Minibinder changes against a Gemmatimonadota intermediate-associated protein 30 domain

The target was the NADH:ubiquinone oxidoreductase intermediate-associated protein 30 domain-containing protein from Gemmatimonadota.

Target sequence: MPLLLDDFTEASEVIAARWSVFSDRVMGGVSTANATLGWVDGQYALRLTGNVSLEHNGGFVQVARALNNGAGRPFDASGYDGIGLRLWGAGGPYFLHLRTEDCRAPWQYYSAPLPVDGAWEELVVPWHECEPVSLREPLDPSRLIRLGIVAAKRAFSANVAVARVTCIP

Starting binder sequence: MKKFTLEEFKLLLKFLRAGSEKKLTKEELEKLSELYDIYDRGMLKVEVDLTKEEFAEFLKEFPNTNGLKIEIKGDNVTIRIQ

Modelled complex:
């Protein structure tokens, strides 16, 4: 059975406490990001919009949620084979970012592409498609601490929405 | 909100903006694990209080203030990473 992480049906203040929106501004960049809950092409979803700029070593906007609990313990998804997303978007590119306890710097994460085509899609991202960036450790799904949907790599207007996030057996 | 010393705040900001460990000394990397863990894992806002004189020197070192919220209250300046 898939494990539901979020389908965005809870009260908006619960979703807003769980998901953060941010950009490369924390690293000195100039990208702008905004996130809203609402209807996108017939589905209720978390929608990330913004302008991705590569200036000042920047180049991302994202929405992300913690997977570790309030005591800091990582989320153990080792009983599953990957992440499932119900995703809509325009422009790109977009990526799934995962962070584990092995990620100790902002430039360290695991990344998989998220293709979009202007329609709602069910995407499955197996653990093995998540490539390590700036670290040697392979992705350990027993030690997850953060999941993000990221617009990056090129300057463009981000417009992507997620209606469901699951762990897929 | 977590209060950092000015030295800790500068080191964290340099780390966030580095883009790779190649731009940091070994000593800087060794000092960062606790500071970054506080910032990243809790997604906590961090701040520093400084004098107006320290603020003038800070701006010389970090002229790019993107991602910083600056508040002036009397003779104190507070800088926060958002």
């Amino acid at each position: 059975m898939p494990l539901l992480l979020d389908d965005f049906t809870e009260a908006s203040e619960v979703i807003a406490a769980r998901w953060s929106v941010f950009s490369d501004r924390v690293m000195g960049g100039v990208s702008t990001a905004n996130a809203t809950l609402g209807w996108v092409d017939g589905q209720y979803a978390l929608r990330l919009t913004g302008n991705v700029s590569l200036e000042h070593n920047g180049g991302f906007v994202q929405v992300a949620r913690a997977l570790n609990n309030g005591a800091g313990r990582p989320f153990d998804a080792s009983g599953y084979d990957g992440i499932g997303l119900r995703l809509w978007g325009a422009g790109g590119p977009y990526f799934l970012h995962l962070r584990t306890e092995d990620c100790r710097a902002p430039w360290q994460y695991y990344s998989a592409p998220l293709p979009v085509d202007g329609a709602w899609e069910e995407l499955v991202v197996p653990w093995h498609e998540c490539e390590p960036v700036s670290l040697r450790e392979p992705l350990d799904p027993s030690r997850l601490i953060r999941l993000g949907i990221v617009a990056a790599k090129r300057a463009f207007s981000a417009n992507v929405a997620v209606a469901r996030v699951t762990c897929i057996p | 909100m977590k209060k950092f010393t000015l030295e800790e705040f500068k080191l964290l900001l340099k780390f966030l903006r580095a883009g790779s460990e190649k731009k940091l000394t070994k000593e800087e990397l060794e000092k960062l694990s606790e500071l970054y863990d506080i910032y990243d894992r809790g997604m906590l806002k961090v701040e520093v209080d400084l004098t107006k004189e320290e603020f003038a020197e800070f701006l010389k070192e970090f002229p790019n203030t993107n991602g910083l919220k600056i508040e002036i209250k009397g003779d104190n300046v507070t800088i926060r990473i958002q």

All structures and binding outcomes here were computed predictions, not measurements.

The first mutant was F15→R/Y36→F. In the binder's first helix, F15 lay against target A105, P106 and W107. In its second, Y36 hydrogen-bonded to target R99 and rested on R104, A105 and P106. Predicted binding dropped, and no reliable pose emerged. Putting a charge on a nonpolar patch and removing the tyrosine hydroxyl could each have been responsible.

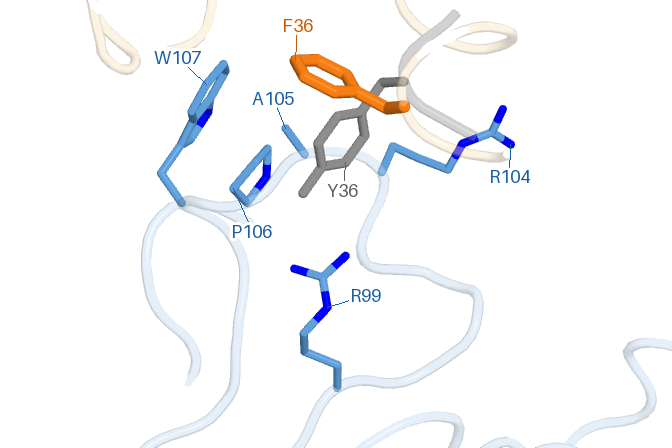
Y36→F near target R99 and R104 to W107, with the old side chain gray, the new one orange and target residues blue. Each close-up shows one of several predicted models, with close polar atoms joined by dashes; the text goes by what most predictions agree on, which may be fewer bonds.

S33→I/M43→D altered a second-helix serine that grazed target R104 and a loop methionine that grazed target S20, F22 and R146. The mutant performed worse than the incumbent in the prediction, and its placement was uncertain. Such faint original contacts did little to explain the loss.

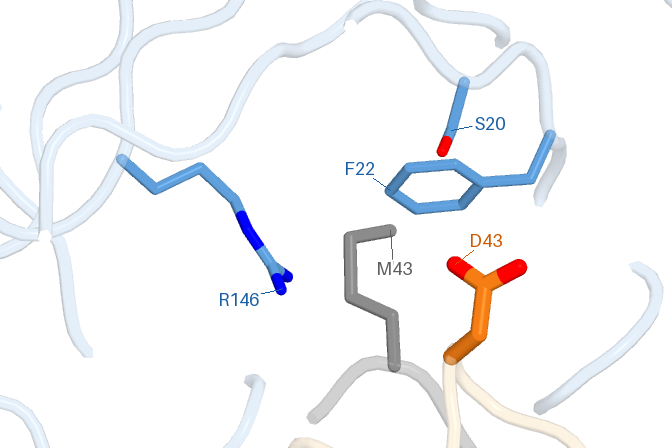
M43→D near target S20, F22 and R146.

S20→N changed a binder loop residue at the edge of target W107. The mutant was predicted to bind about as tightly as the incumbent and was not kept. N20 still only brushed W107, while binder Y36 settled against target R99 and binder R41 against target N68. This peripheral site seemed to accept either small polar residue.

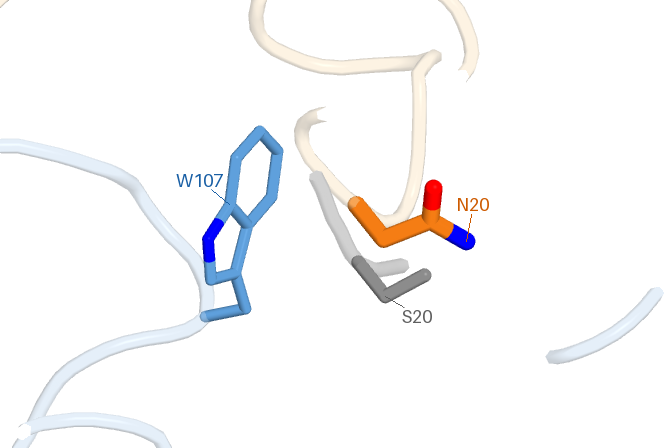
S20→N beside target W107.

Y36→I replaced the binder tyrosine that bonded to target R99 and covered R104 to P106. Modelled binding fell, leaving no dependable pose. Isoleucine has neither a flat ring nor a hydroxyl, so it probably could not both cover that stretch and reach the arginine.

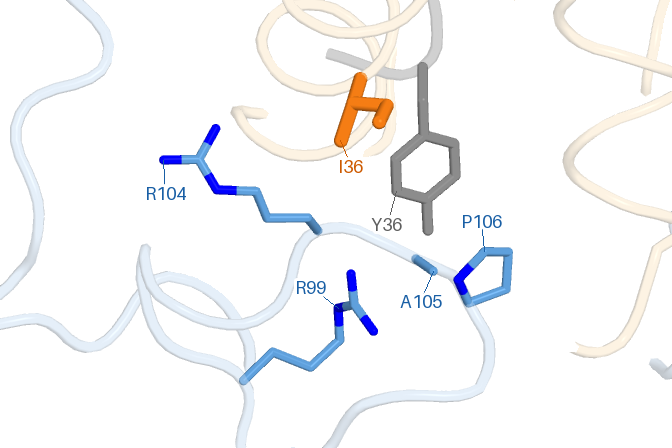
Y36→I near target R99, R104, A105 and P106.

S20→E/E21→M changed neighboring binder loop residues, of which S20 skimmed target W107 and E21 leaned on it. The pair fared worse than the incumbent in the model and could not be placed with confidence. Moving the charge along the loop and making position 21 nonpolar may have unsettled it, but the two effects were not separated.

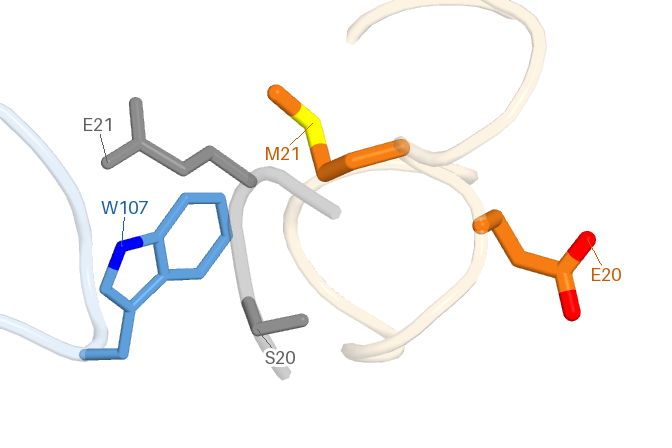
S20→E/E21→M near target W107, with the mutant laid onto the earlier design's pose.

M43→Y put a ring on the binder loop that lightly touched target S20, F22 and R146. Expected binding matched the incumbent's, and the change was dropped. Y43 lay on target A66. Binder L16, Y36 and R41 gained contacts with target P106, R99 and E101 respectively, the last a salt bridge, but binder D40 lost its backbone hydrogen bond to target R146. The gains and the loss may have offset each other.

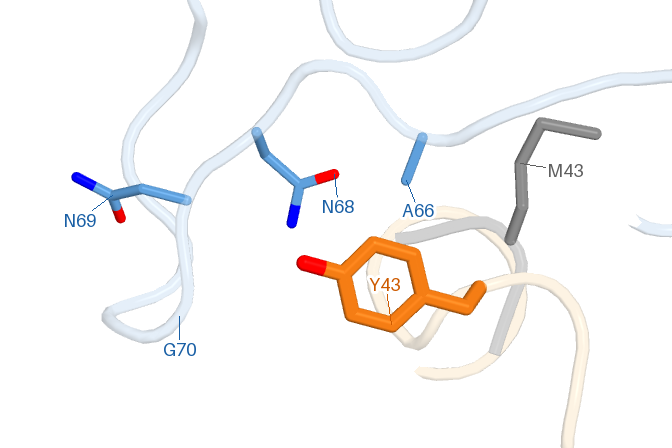
M43→Y near target A66, N68, N69 and G70, with the old binder laid onto the new pose.

E21→Q/Q82→S neutralized the glutamate resting on target W107 and shortened the binder's last residue, which brushed target V26. Predicted binding held steady, so the incumbent stayed. Both new residues touched those partners only faintly, and binder R41 formed a salt bridge with target E101. The charge at position 21 appeared dispensable when a polar side chain of similar length took its place.

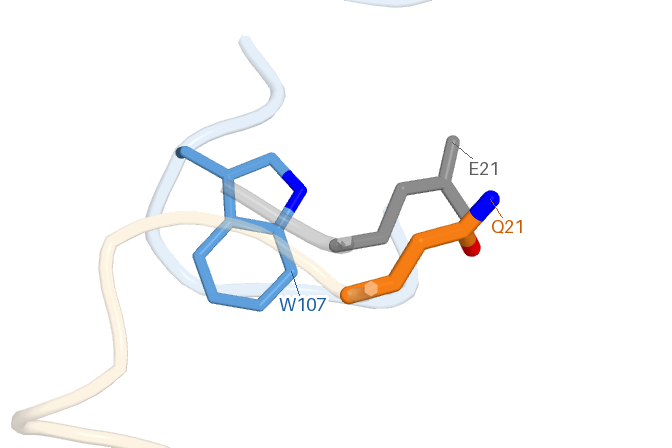
E21→Q beside target W107.

G19→V/N66→D affected two binder loops. G19 just reached target W107, while N66 sat on target G28 and hydrogen-bonded to the backbone of G28 and G29. The mutant did worse than the incumbent computationally, with no trustworthy pose. Aspartate cannot donate hydrogen bonds as asparagine does, and valine restricts a backbone that glycine leaves flexible, so either could have been the cause.

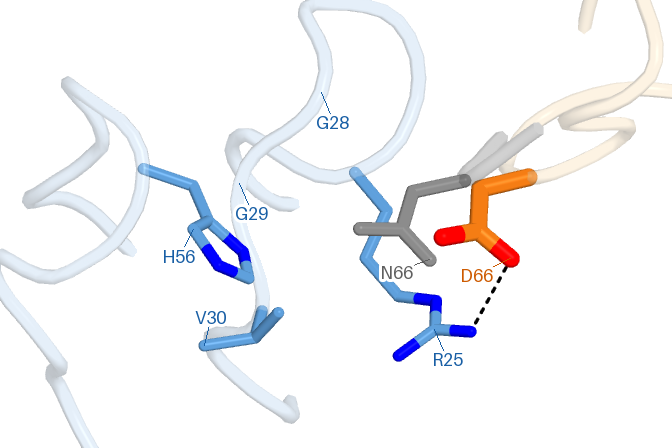
N66→D near target R25, G28, G29, V30 and H56.

L44→I/D75→N changed two binder loop residues with no lasting target contact. The result was a tighter predicted binder, which became the incumbent. Neither new residue engaged the target, although binder N66 gained contact with target G29. The benefit was presumably indirect and could not be assigned to either change.

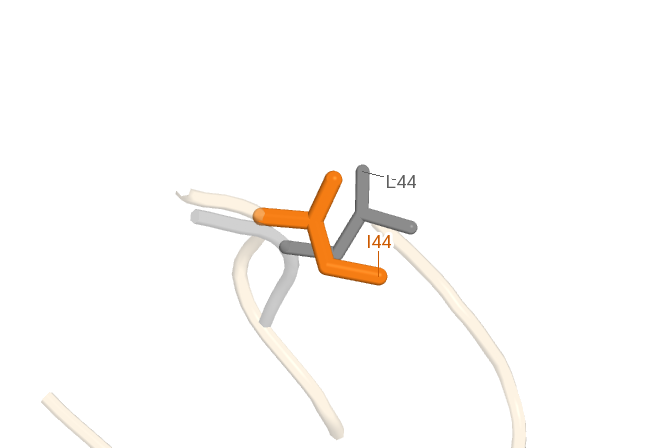
L44→I, with no target residue close enough to draw.

E21→D/D40→N shortened a binder residue that now only grazed target W107 and neutralized a second-helix aspartate. That aspartate formed salt bridges with target R99 and R146, plus a backbone hydrogen bond to R146. Modelled binding dropped sharply, and no credible pose remained. Losing the negative charge beside the arginines was the likelier cause, though D40→N was not tested alone.

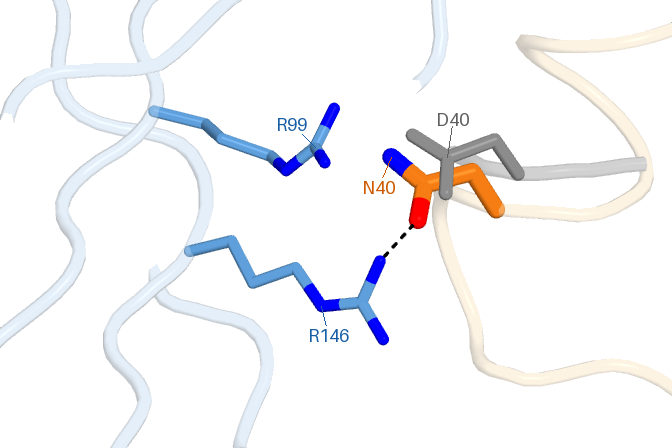
D40→N near target R99 and R146.

L32→G removed a side chain from the binder's second helix that made no consistent target contact. In the prediction, the mutant performed far better than the incumbent and replaced it. G32 also stayed clear of the target, but binder L24 and L29 now pressed against target W107. Binder R41 gained a hydrogen bond to the backbone of target E101, while binder M43 lost a contact with target A66. Glycine usually destabilizes a helix, but here the freed space or added flexibility may have let the nearby leucines reach the tryptophan.

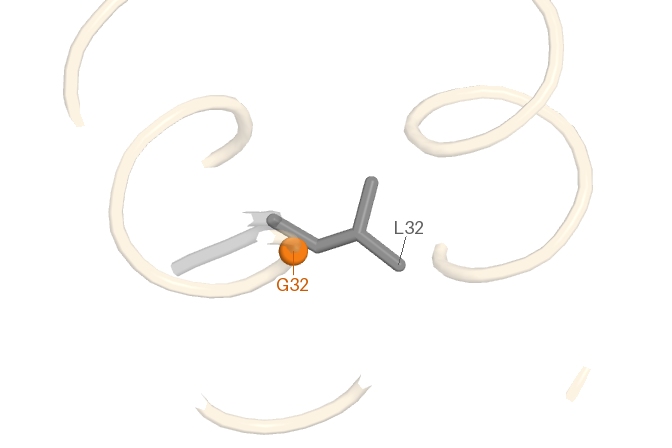
L32→G, with no target residue near enough to show.

L24→Y enlarged the binder loop leucine that had come to rest on target W107. The mutant was a far looser predicted binder than the incumbent. Y24 hardly met W107, binder L29 came away from it, and binder R41 lost contact with target I145. The larger, more polar ring probably did not fit where the leucine had nestled.

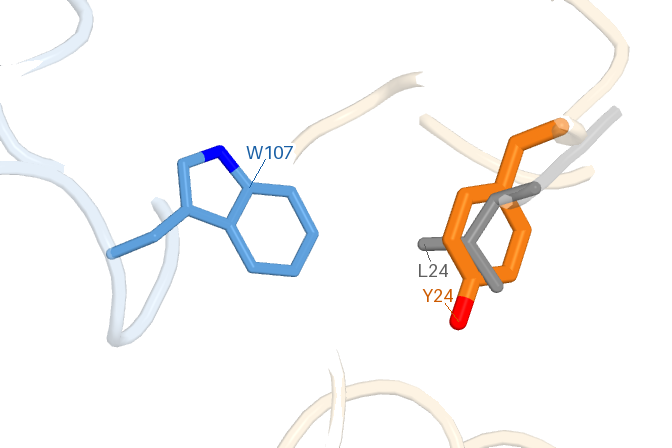
L24→Y beside target W107.

D37→I replaced a second-helix binder aspartate that lay against target R104 and formed a salt bridge with it. Computed binding rose, and the change was carried forward. I37 kept the contact without the charge pairing, and binder D40 lost its salt bridge to target R99. Isoleucine may have suited the hydrocarbon stem of R104, and exposed salt bridges often contribute little because water competes for both charges.

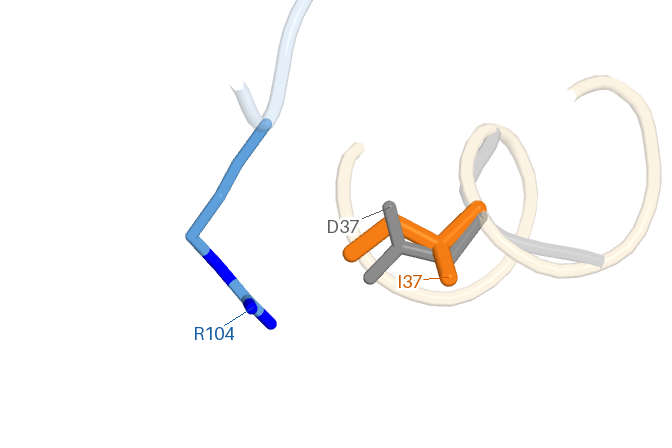
D37→I beside target R104.

Y36→T/N66→F changed the binder tyrosine spanning target R99 and R104 to P106, along with the asparagine bonded to the backbone of target G28 and G29. Predicted performance was far below the incumbent's, and the pose was unresolved. Threonine was probably too short to stand in for tyrosine, and phenylalanine lacks asparagine's hydrogen-bonding amide. Their separate effects were unknown.

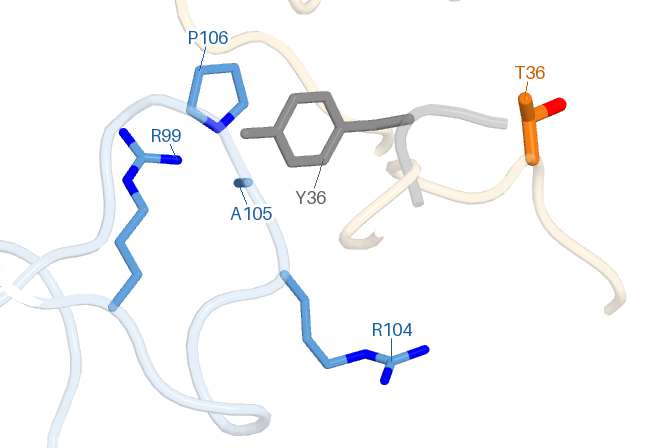
Y36→T near target R99, R104, A105 and P106, with the mutant overlaid on the earlier design's pose.

R17→Y/D40→Q altered a first-helix binder arginine lying on target M27 and the aspartate paired with target R146. The mutant was expected to bind far more loosely than the incumbent. Y17 spread across target V26, M27 and G28, while Q40 only skimmed target R99, C103, I145 and R146. Binder R41 and M43 picked up target N68 and A66 respectively, but binder N66 lost its hold on target G28. The missing salt bridge, or the new ring crowding out N66, could have outweighed the added contacts.

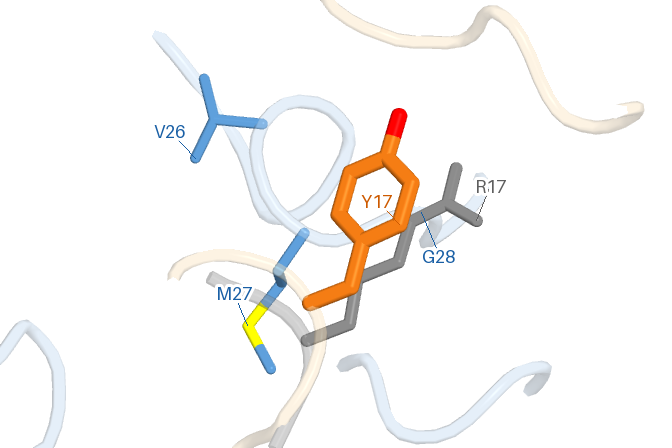
R17→Y near target V26, M27 and G28.

E21→I made the binder loop residue at the fringe of target W107 nonpolar. Predicted binding fell, and the incumbent stood. I21 actually sat more fully against W107, so the contacts did not explain the loss. The loop may have preferred a long polar side chain, since only the mutant with glutamine here had held level.

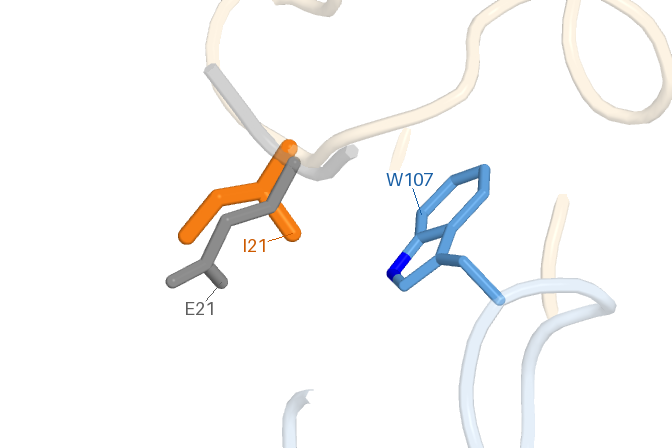
E21→I beside target W107.

The best design carried L32→G/D37→I/L44→I/D75→N. It was predicted to bind far better than the starting binder, with a confidently modelled interface.

Final binder sequence: MKKFTLEEFKLLLKFLRAGSEKKLTKEELEKGSELYIIYDRGMIKVEVDLTKEEFAEFLKEFPNTNGLKIEIKGNNVTIRIQ

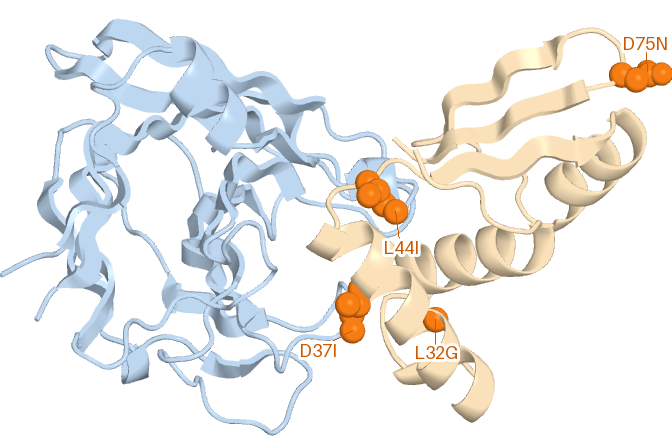
The final complex, with the target pale blue, the binder pale orange and side chains differing from the start as orange spheres.

Overall, the predictions favored nonpolar cover over the target's A105, P106 and W107, supplied by binder F15, A18 and L24. Around the target's arginines, they favored binder Y36 bonding to R99 and lying along R104 to P106, an acidic D40 facing R146, and a nonpolar I37 against R104. Binder S33 and R41 added hydrogen bonds to the backbone of the same target loop. On the target's R25 to G29 stretch, binder R17 rested on M27, while the amides of N64 and N66 and the backbone of G67 bonded to the target backbone. Away from the contact surface, glycine was favored over leucine at binder position 32.

The predictions disfavored tyrosine at binder position 24 and isoleucine at 21 or 36. Every mutant that replaced Y36, D40 or N66 also lost ground, although for D40 and N66 that evidence came only from paired changes.